Designing a minibinder for an ImmA/IrrE family metallo-endopeptidase

The surface covered here belongs to an ImmA/IrrE family metallo-endopeptidase from Histophilus somni. It takes in several helices and an extended segment near the C-terminus, and it mixes hydrophobic side chains with charged ones. Every structure and outcome below is a computed prediction, not a laboratory measurement.

The target sequence is: MQEVEVISTALNFCHEFGLTKKSRKKCEKVFQQIEERSNFIINLSIKSDEEWKETTGNLTRGHFDPSTFTITIPESIYELACRGDRTSLFIIFHEFGHLFLGHRAVLHNAKVPPTKNEDAEWQADTFAEIVLERLGFYTSPQLELDFGGM

The starting 70-residue binder is: SPSRIRIIVDLDADDAEAQAVFREIAAALRSGDRSGLSPKAREVLEQIERQAERYDGEDLAIILRRLLRR

Each variant is compared with the parent sequence, meaning the best design so far, and every mutation is in the binder. The starting design has no reliably predicted position on the target.

We begin with Ser3 to Tyr in the N-terminal loop, Arg54 to Leu in helix 2 and Arg66 to Lys in helix 3. Predicted binding is worse than that of the parent sequence. Neither design docks convincingly, so contacts cannot tell us why.

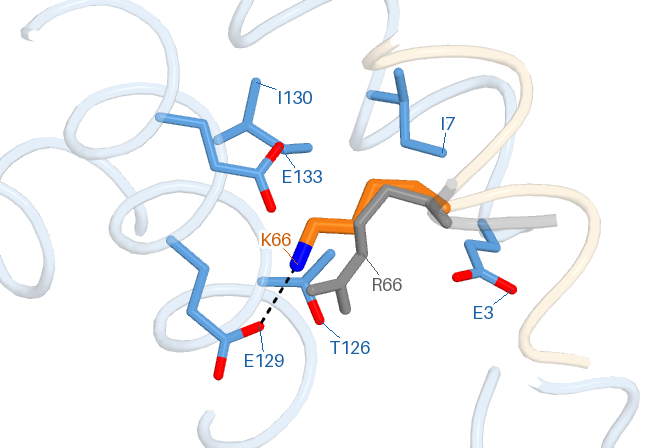
Arg66 to Lys with target Glu129, Ile130 and Glu133, showing the old side chain in gray, the new one in orange and target residues in blue. Here and below, any dashes link polar atoms that lie close in one sampled model; the discussion ignores those that don't recur across predictions.

Next come Ile62 to His in helix 3 and Arg70 to Asn at the C-terminus. The interface is likely worse. A hydrophobic side chain and a positive charge are removed, but the placement remains too uncertain to interpret.

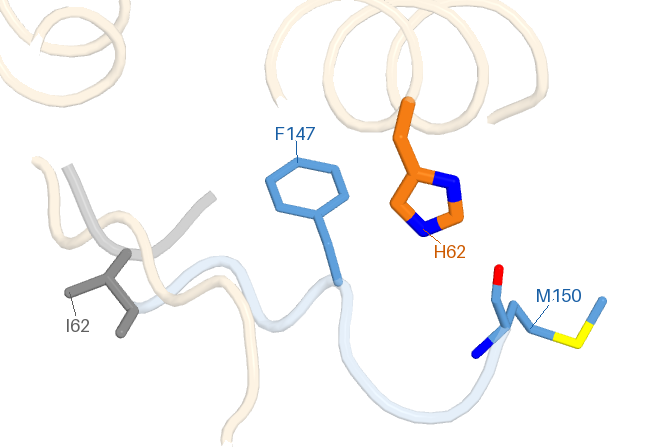
Ile62 to His with target Phe147 and Met150.

Take Arg4 to Val in the N-terminal loop, Phe22 to Leu in helix 1, Ala52 to Leu in helix 2 and Leu67 to Phe in helix 3. This variant is expected to bind less well. Again there is no dependable complex to explain the result.

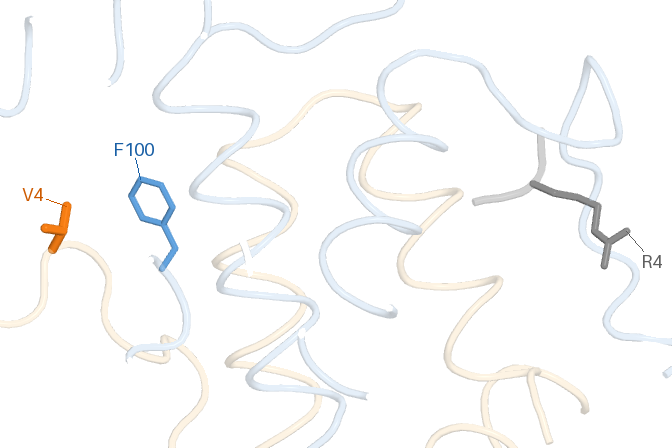
Arg4 to Val with target Phe100.

With Ala26 to Arg in helix 1 and Gln47 to Glu in helix 2, predicted binding is on par with the parent sequence. The two added charges leave the docking unresolved, and neither is kept.

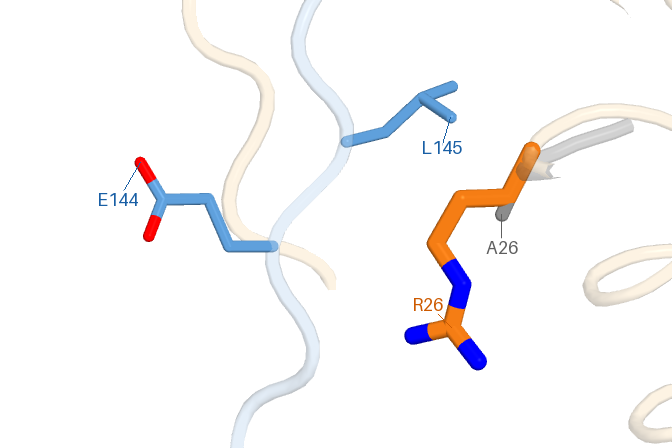
Ala26 to Arg with target Glu144 and Leu145.

Now consider Arg6 to Lys and Ile7 to Pro in the binder's strand, with Phe22 to Leu and Gln47 to Phe. The interface is likely worse. Proline lacks the backbone NH used in strand pairing, but without a trustworthy placement any blame is a guess.

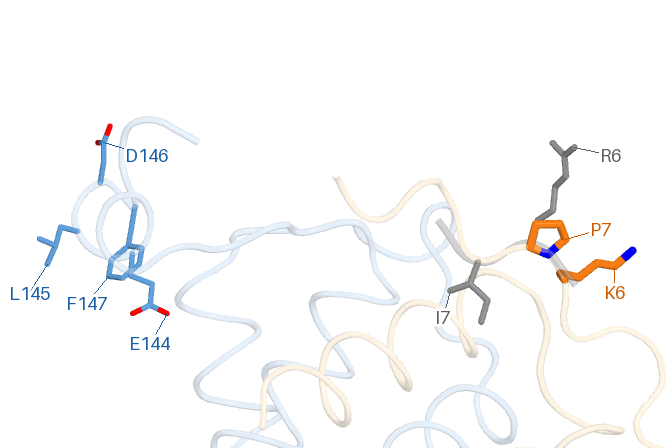
Ile7 to Pro and Arg6 to Lys with target residues Glu144 to Phe147.

The next variant has Ile8 to Thr and Asp10 to Pro in the strand, Arg66 to His and Arg70 to His. It is expected to bind far better, and becomes the parent sequence. A definite complex now appears. Thr8 rests against target Glu144, and Pro10 against target Tyr138 and Gln142. His66 lies on target Ile7, Glu129 and Ile130 and hydrogen bonds to target Glu133, while His70 hydrogen bonds to target Glu3.

The binder thus pairs its strand with the target's C-terminal strand and lays helix 3 across the target's helices. Proline plausibly fits at position 10 because the pairing uses the residues on either side. No single mutation can be given the credit.

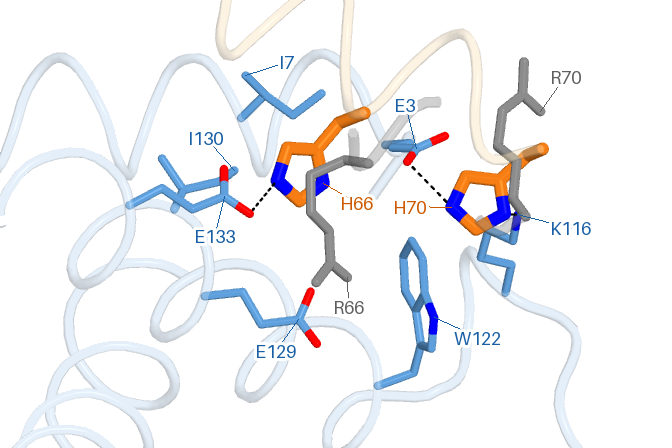
Arg66 to His and Arg70 to His with target Glu3, Ile7, Glu129, Ile130 and Glu133.

After Arg6 to Thr and Leu11 to Gln, both in the strand, predicted binding is worse. Arg6 only grazes target Gly149, whereas Thr6 hydrogen bonds to target Glu144. However, binder Leu11 pairs with the backbone of target Leu143 and packs against target Leu145, and Gln11 merely rests on target Pro141. The binder shifts, and its residues 7 and 9 lose their backbone bonds too. A polar amide is probably a poor partner for this leucine-rich patch.

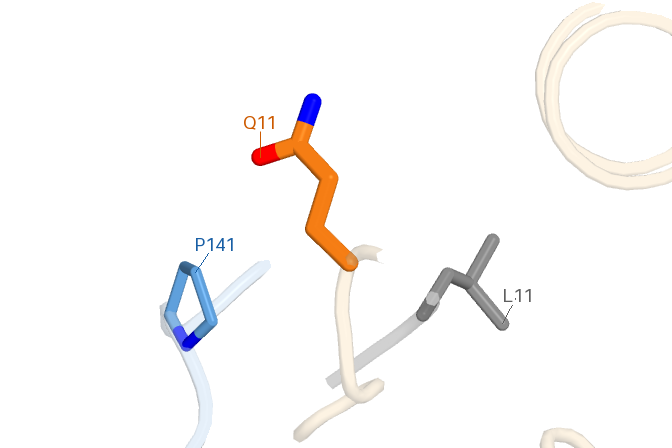
Leu11 to Gln with target Pro141.

For Asp12 to Lys at the strand's end and Arg69 to Lys in helix 3, the interface is likely far worse. Asp12 hydrogen bonds to target Ser140 and Gln142, and Arg69 forms a salt bridge with target Glu129. Neither lysine keeps a lasting contact, and binder Ala13 loses its backbone bond to target Pro141. Lysine cannot accept hydrogen bonds as aspartate does, nor copy arginine's broad, flat head, so either change may matter.

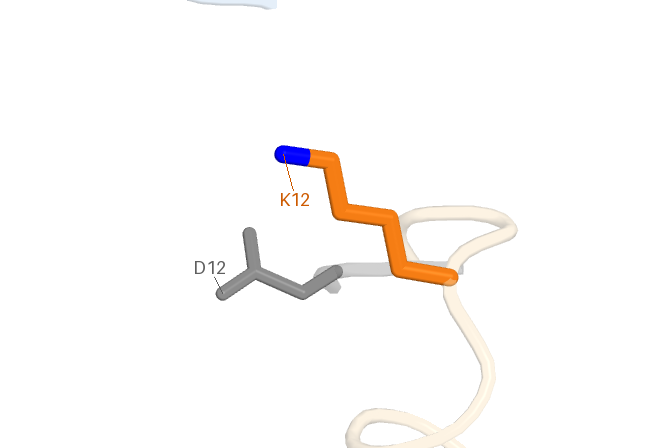
Asp12 to Lys, with no target residue near enough to be drawn.

Combine Ser3 to Ala in the N-terminal loop, Ile7 to Leu in the strand and His66 to Asn, and the binder is expected to bind better. All three are carried forward. Ala3 brushes target Met150, where serine has no stable contact, and Leu7 preserves the pairing and packing with target Phe147. The smaller Asn66 touches fewer residues but retains target Ile130 and the hydrogen bond to target Glu133. Elsewhere, binder Gln51 reaches target Val4 and binder Tyr55 engages target Ser8, suggesting a closer fit against the target's first helix.

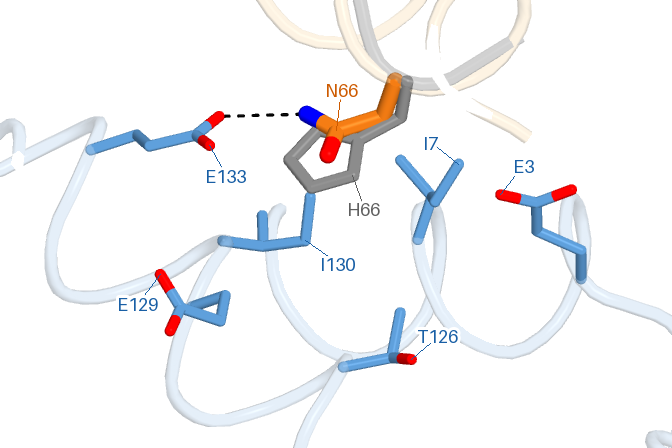
His66 to Asn with target Ile7, Glu129, Ile130 and Glu133.

Following Ala3 to Gly and Leu11 to Phe, predicted binding is far worse. Gly3, like alanine, only skims the target's tail. Phe11 pairs with target Pro141 instead of Leu143, and binder Ile5 replaces Leu7 opposite target Phe147. The strand has slipped two residues out of register, and new salt bridges do not compensate. Together with the glutamine variant, this suggests that position 11 needs leucine's shape as well as its hydrophobicity.

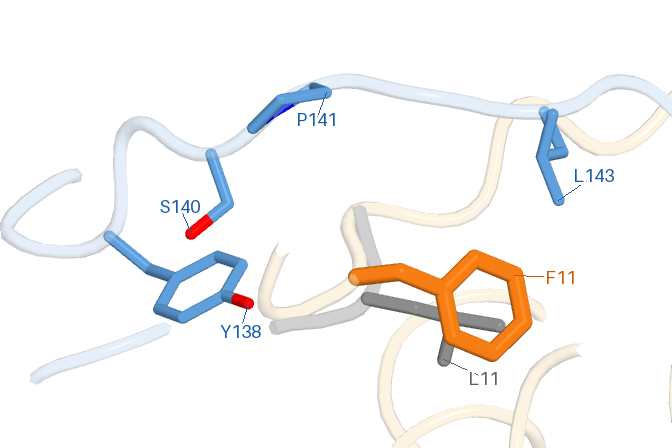
Leu11 to Phe with target Ser140, Pro141 and Leu143.

With Ile5 to Arg just before the strand and Ile63 to Met in helix 3, the interface is likely better, and both enter the parent sequence. Ile5 hardly reaches target Phe147, whereas Arg5 makes a backbone hydrogen bond with target Met150. Met63 keeps isoleucine's contact with target Ile7 but not with target Leu11. Binder Leu67 now also meets target Ile7, and His70 bonds to the backbone of target Lys116. Flexible methionine may help the helix settle, though the two mutations are not tested apart.

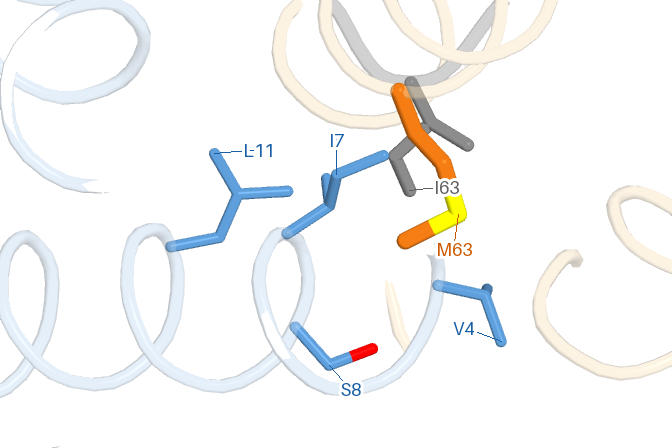
Ile63 to Met with target Val4, Ile7, Ser8 and Leu11.

The variant with Tyr55 to Phe, in the loop before helix 3, and His70 to Arg is expected to bind about the same, so it is not adopted. Phe55 loses tyrosine's hydrogen bonds to target Ser8 and Asn12 but still covers them and target Leu11. Arg70 stays against target Glu3, gives up histidine's hydrogen bonds and its contact with target Trp122, and approaches the like charge of target Lys116. These hydrogen bonds appear dispensable.

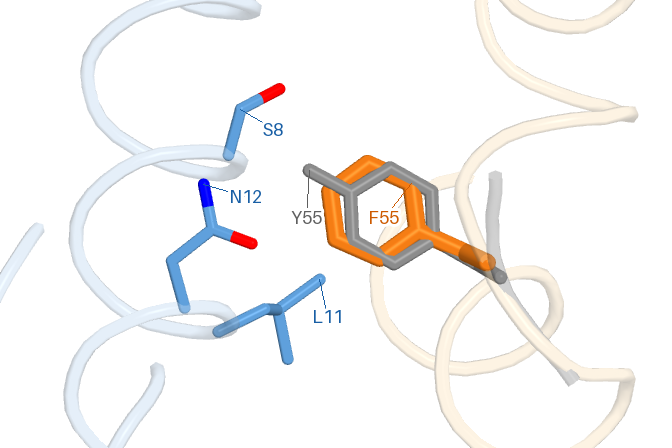
Tyr55 to Phe with target Ser8, Leu11 and Asn12.

After Leu7 to Phe, Phe22 to Arg, Leu64 to Ala in helix 3 and Arg69 to Lys, predicted binding is far worse. The complex is no longer well defined. In the parent sequence, Leu7, Phe22 and Leu64 all pack around target Phe147, and Arg69 forms a salt bridge with target Glu133. Adding bulk, a charge and a cavity around one aromatic ring probably ruins its pocket.

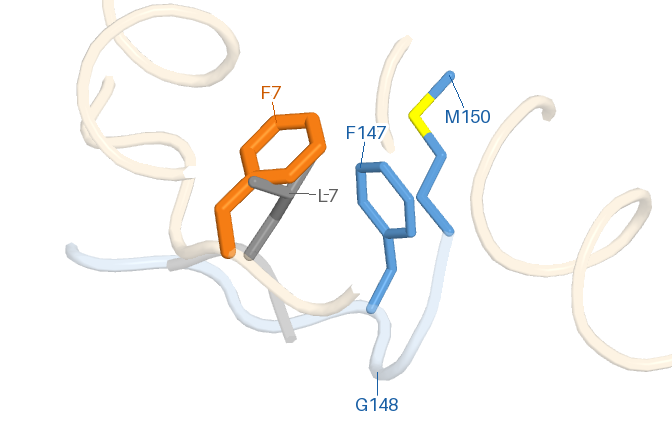
Leu7 to Phe with target Phe147, Gly148 and Met150.

For Val9 to Phe and Pro10 to Asn in the strand, Leu45 to Ile in helix 2 and Tyr55 to Leu, the interface is likely far worse. This variant also lacks a credible placement. In the parent sequence, Val9 pairs with target Leu145, Pro10 rests on target Tyr138 and Gln142, and Tyr55 covers target Ser8 and Leu11, while Leu45 only grazes target Met150. Disturbing the middle of the strand is a plausible cause, but is not isolated.

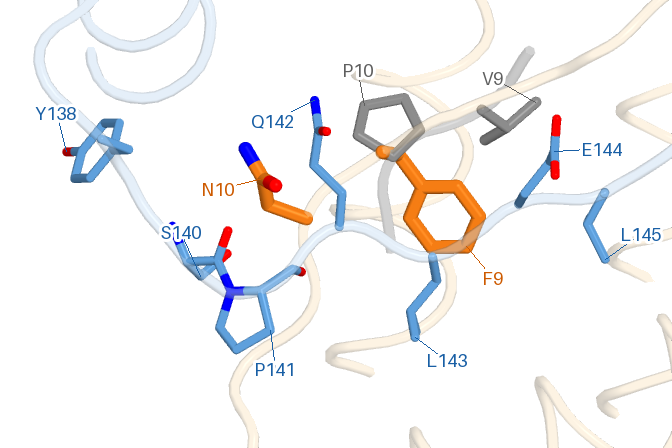
Pro10 to Asn and Val9 to Phe with target Tyr138, Gln142 and Leu145.

Change Pro2 to Leu near the N-terminus and Leu29 to Val in helix 1, and the binder is expected to bind better. Both are kept. Leu2 lightly touches target Phe147, where proline has no persistent contact, and Val29 packs against that ring as leucine does. Binder Arg5 and Ile48 lose their contacts with target Met150, so the contacts do not readily explain the gain.

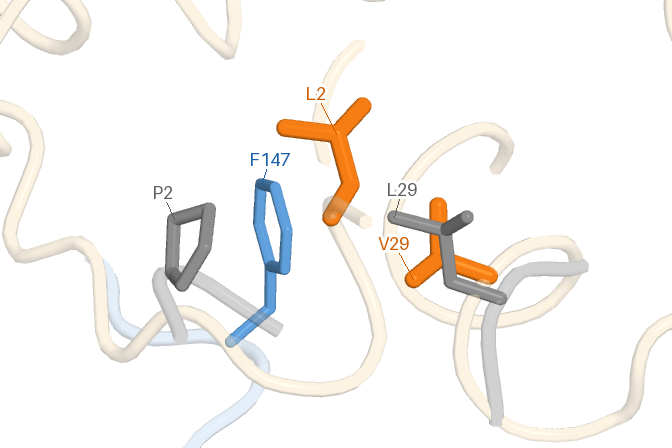
Leu29 to Val and Pro2 to Leu with target Phe147.

With Thr8 to Ser, plus Glu58 to Val and Asp59 to Glu in helix 3, predicted binding is far worse. Thr8 lies on target Glu144 and hydrogen bonds to target Asp146, but Ser8 moves to target Gln142 and Glu144 as the strand slips by two residues. Serine lacks the branching that makes threonine favor strands. Val58 gains a contact with target Arg134 that Glu58 lacks. Glu59 stays on target Leu11 but loses aspartate's hydrogen bond to target His15 and salt bridge with target Arg134.

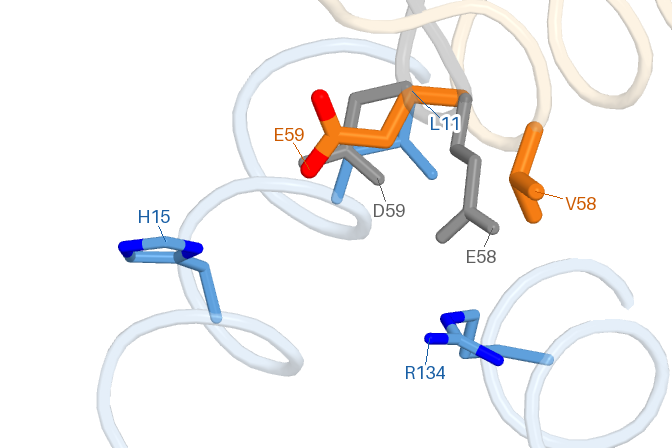
Asp59 to Glu and Glu58 to Val with target Leu11, His15 and Arg134.

When Thr8 to Ser and Asp59 to Glu are joined by Gln47 to Glu, the interface is again likely far worse. Glu47 packs against target Val4, which glutamine only brushes. Glu59 keeps the bond to target His15 but not the salt bridge. The binder moves and its strand slips in the same way, so that slip does not require Val58.

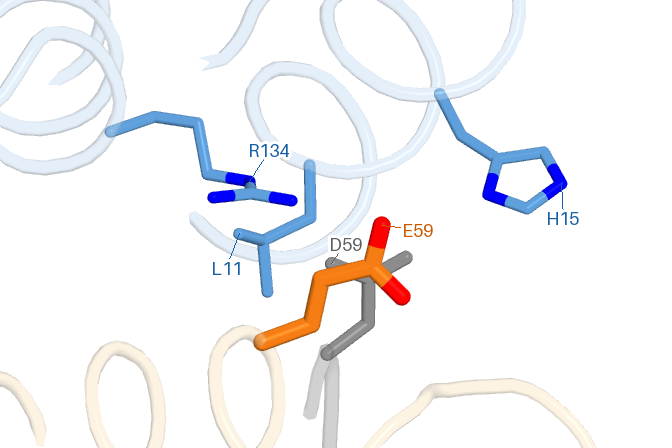
Asp59 to Glu with target Leu11, His15 and Arg134.

Pairing Ala13 to Pro, just after the strand, with Asp59 to Glu gives a variant expected to bind far worse. Pro13 still touches target Pro141 but, lacking an NH, loses alanine's backbone bond to it. Binder Thr8 and Asp12 also lose hydrogen bonds. Glu59 again misses target Arg134, which pairs with binder Glu58 instead. Glutamate is probably too long for this site, although it is never tried alone.

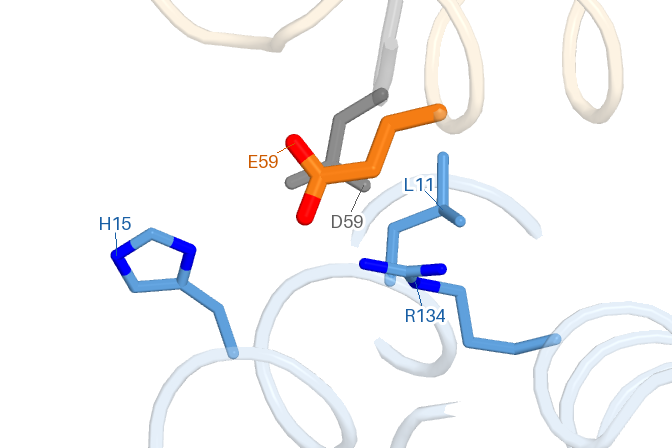
Asp59 to Glu with target Leu11, His15 and Arg134.

The best design overall is the variant that adds Pro2 to Leu and Leu29 to Val. It also carries Ala3, Arg5, Leu7, Thr8, Pro10, Met63, Asn66 and His70. Its interface is predicted with confidence, and its modelled binding is far better than at the start.

Its sequence is: SLARRRLTVPLDADDAEAQAVFREIAAAVRSGDRSGLSPKAREVLEQIERQAERYDGEDLAIMLRNLLRH

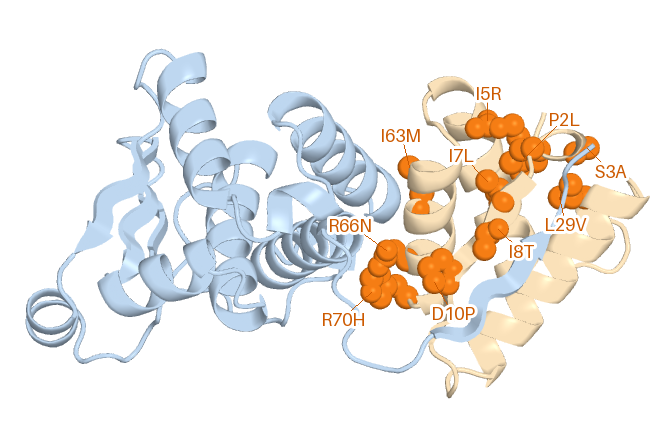
The final complex, with the target pale blue, the binder pale orange and side chains that differ from the start as orange spheres.

For this target, the predictions favor a strand held in register, with binder Leu7, Val9, Leu11 and Ala13 bonding to the backbones of target Phe147, Leu145, Leu143 and Pro141. Between them, they favor branched Thr8, compact Pro10 and a hydrogen bond acceptor, Asp12. Target Phe147 is best surrounded by hydrophobic side chains, here binder Leu7, Phe22, Ala26 and Val29.

On the helical face, they favor hydrophobic binder Ile62, Met63 and Leu67 over the patch formed by target Ile7, Leu11 and Ile130, with an aromatic ring at binder position 55. Around that patch, the preferred binder residues are short, acidic Asp59 for target His15 and Arg134, and Asn66, Arg65 and Arg69 for the acidic pair of target Glu129 and Glu133. They disfavor variants that add bulk to the strand's paired positions, make position 11 polar, put proline at 13 or place a charge beside target Phe147. Even the conservative binder mutations Thr8 to Ser, Asp59 to Glu and Arg69 to Lys appear only in variants predicted to bind far worse.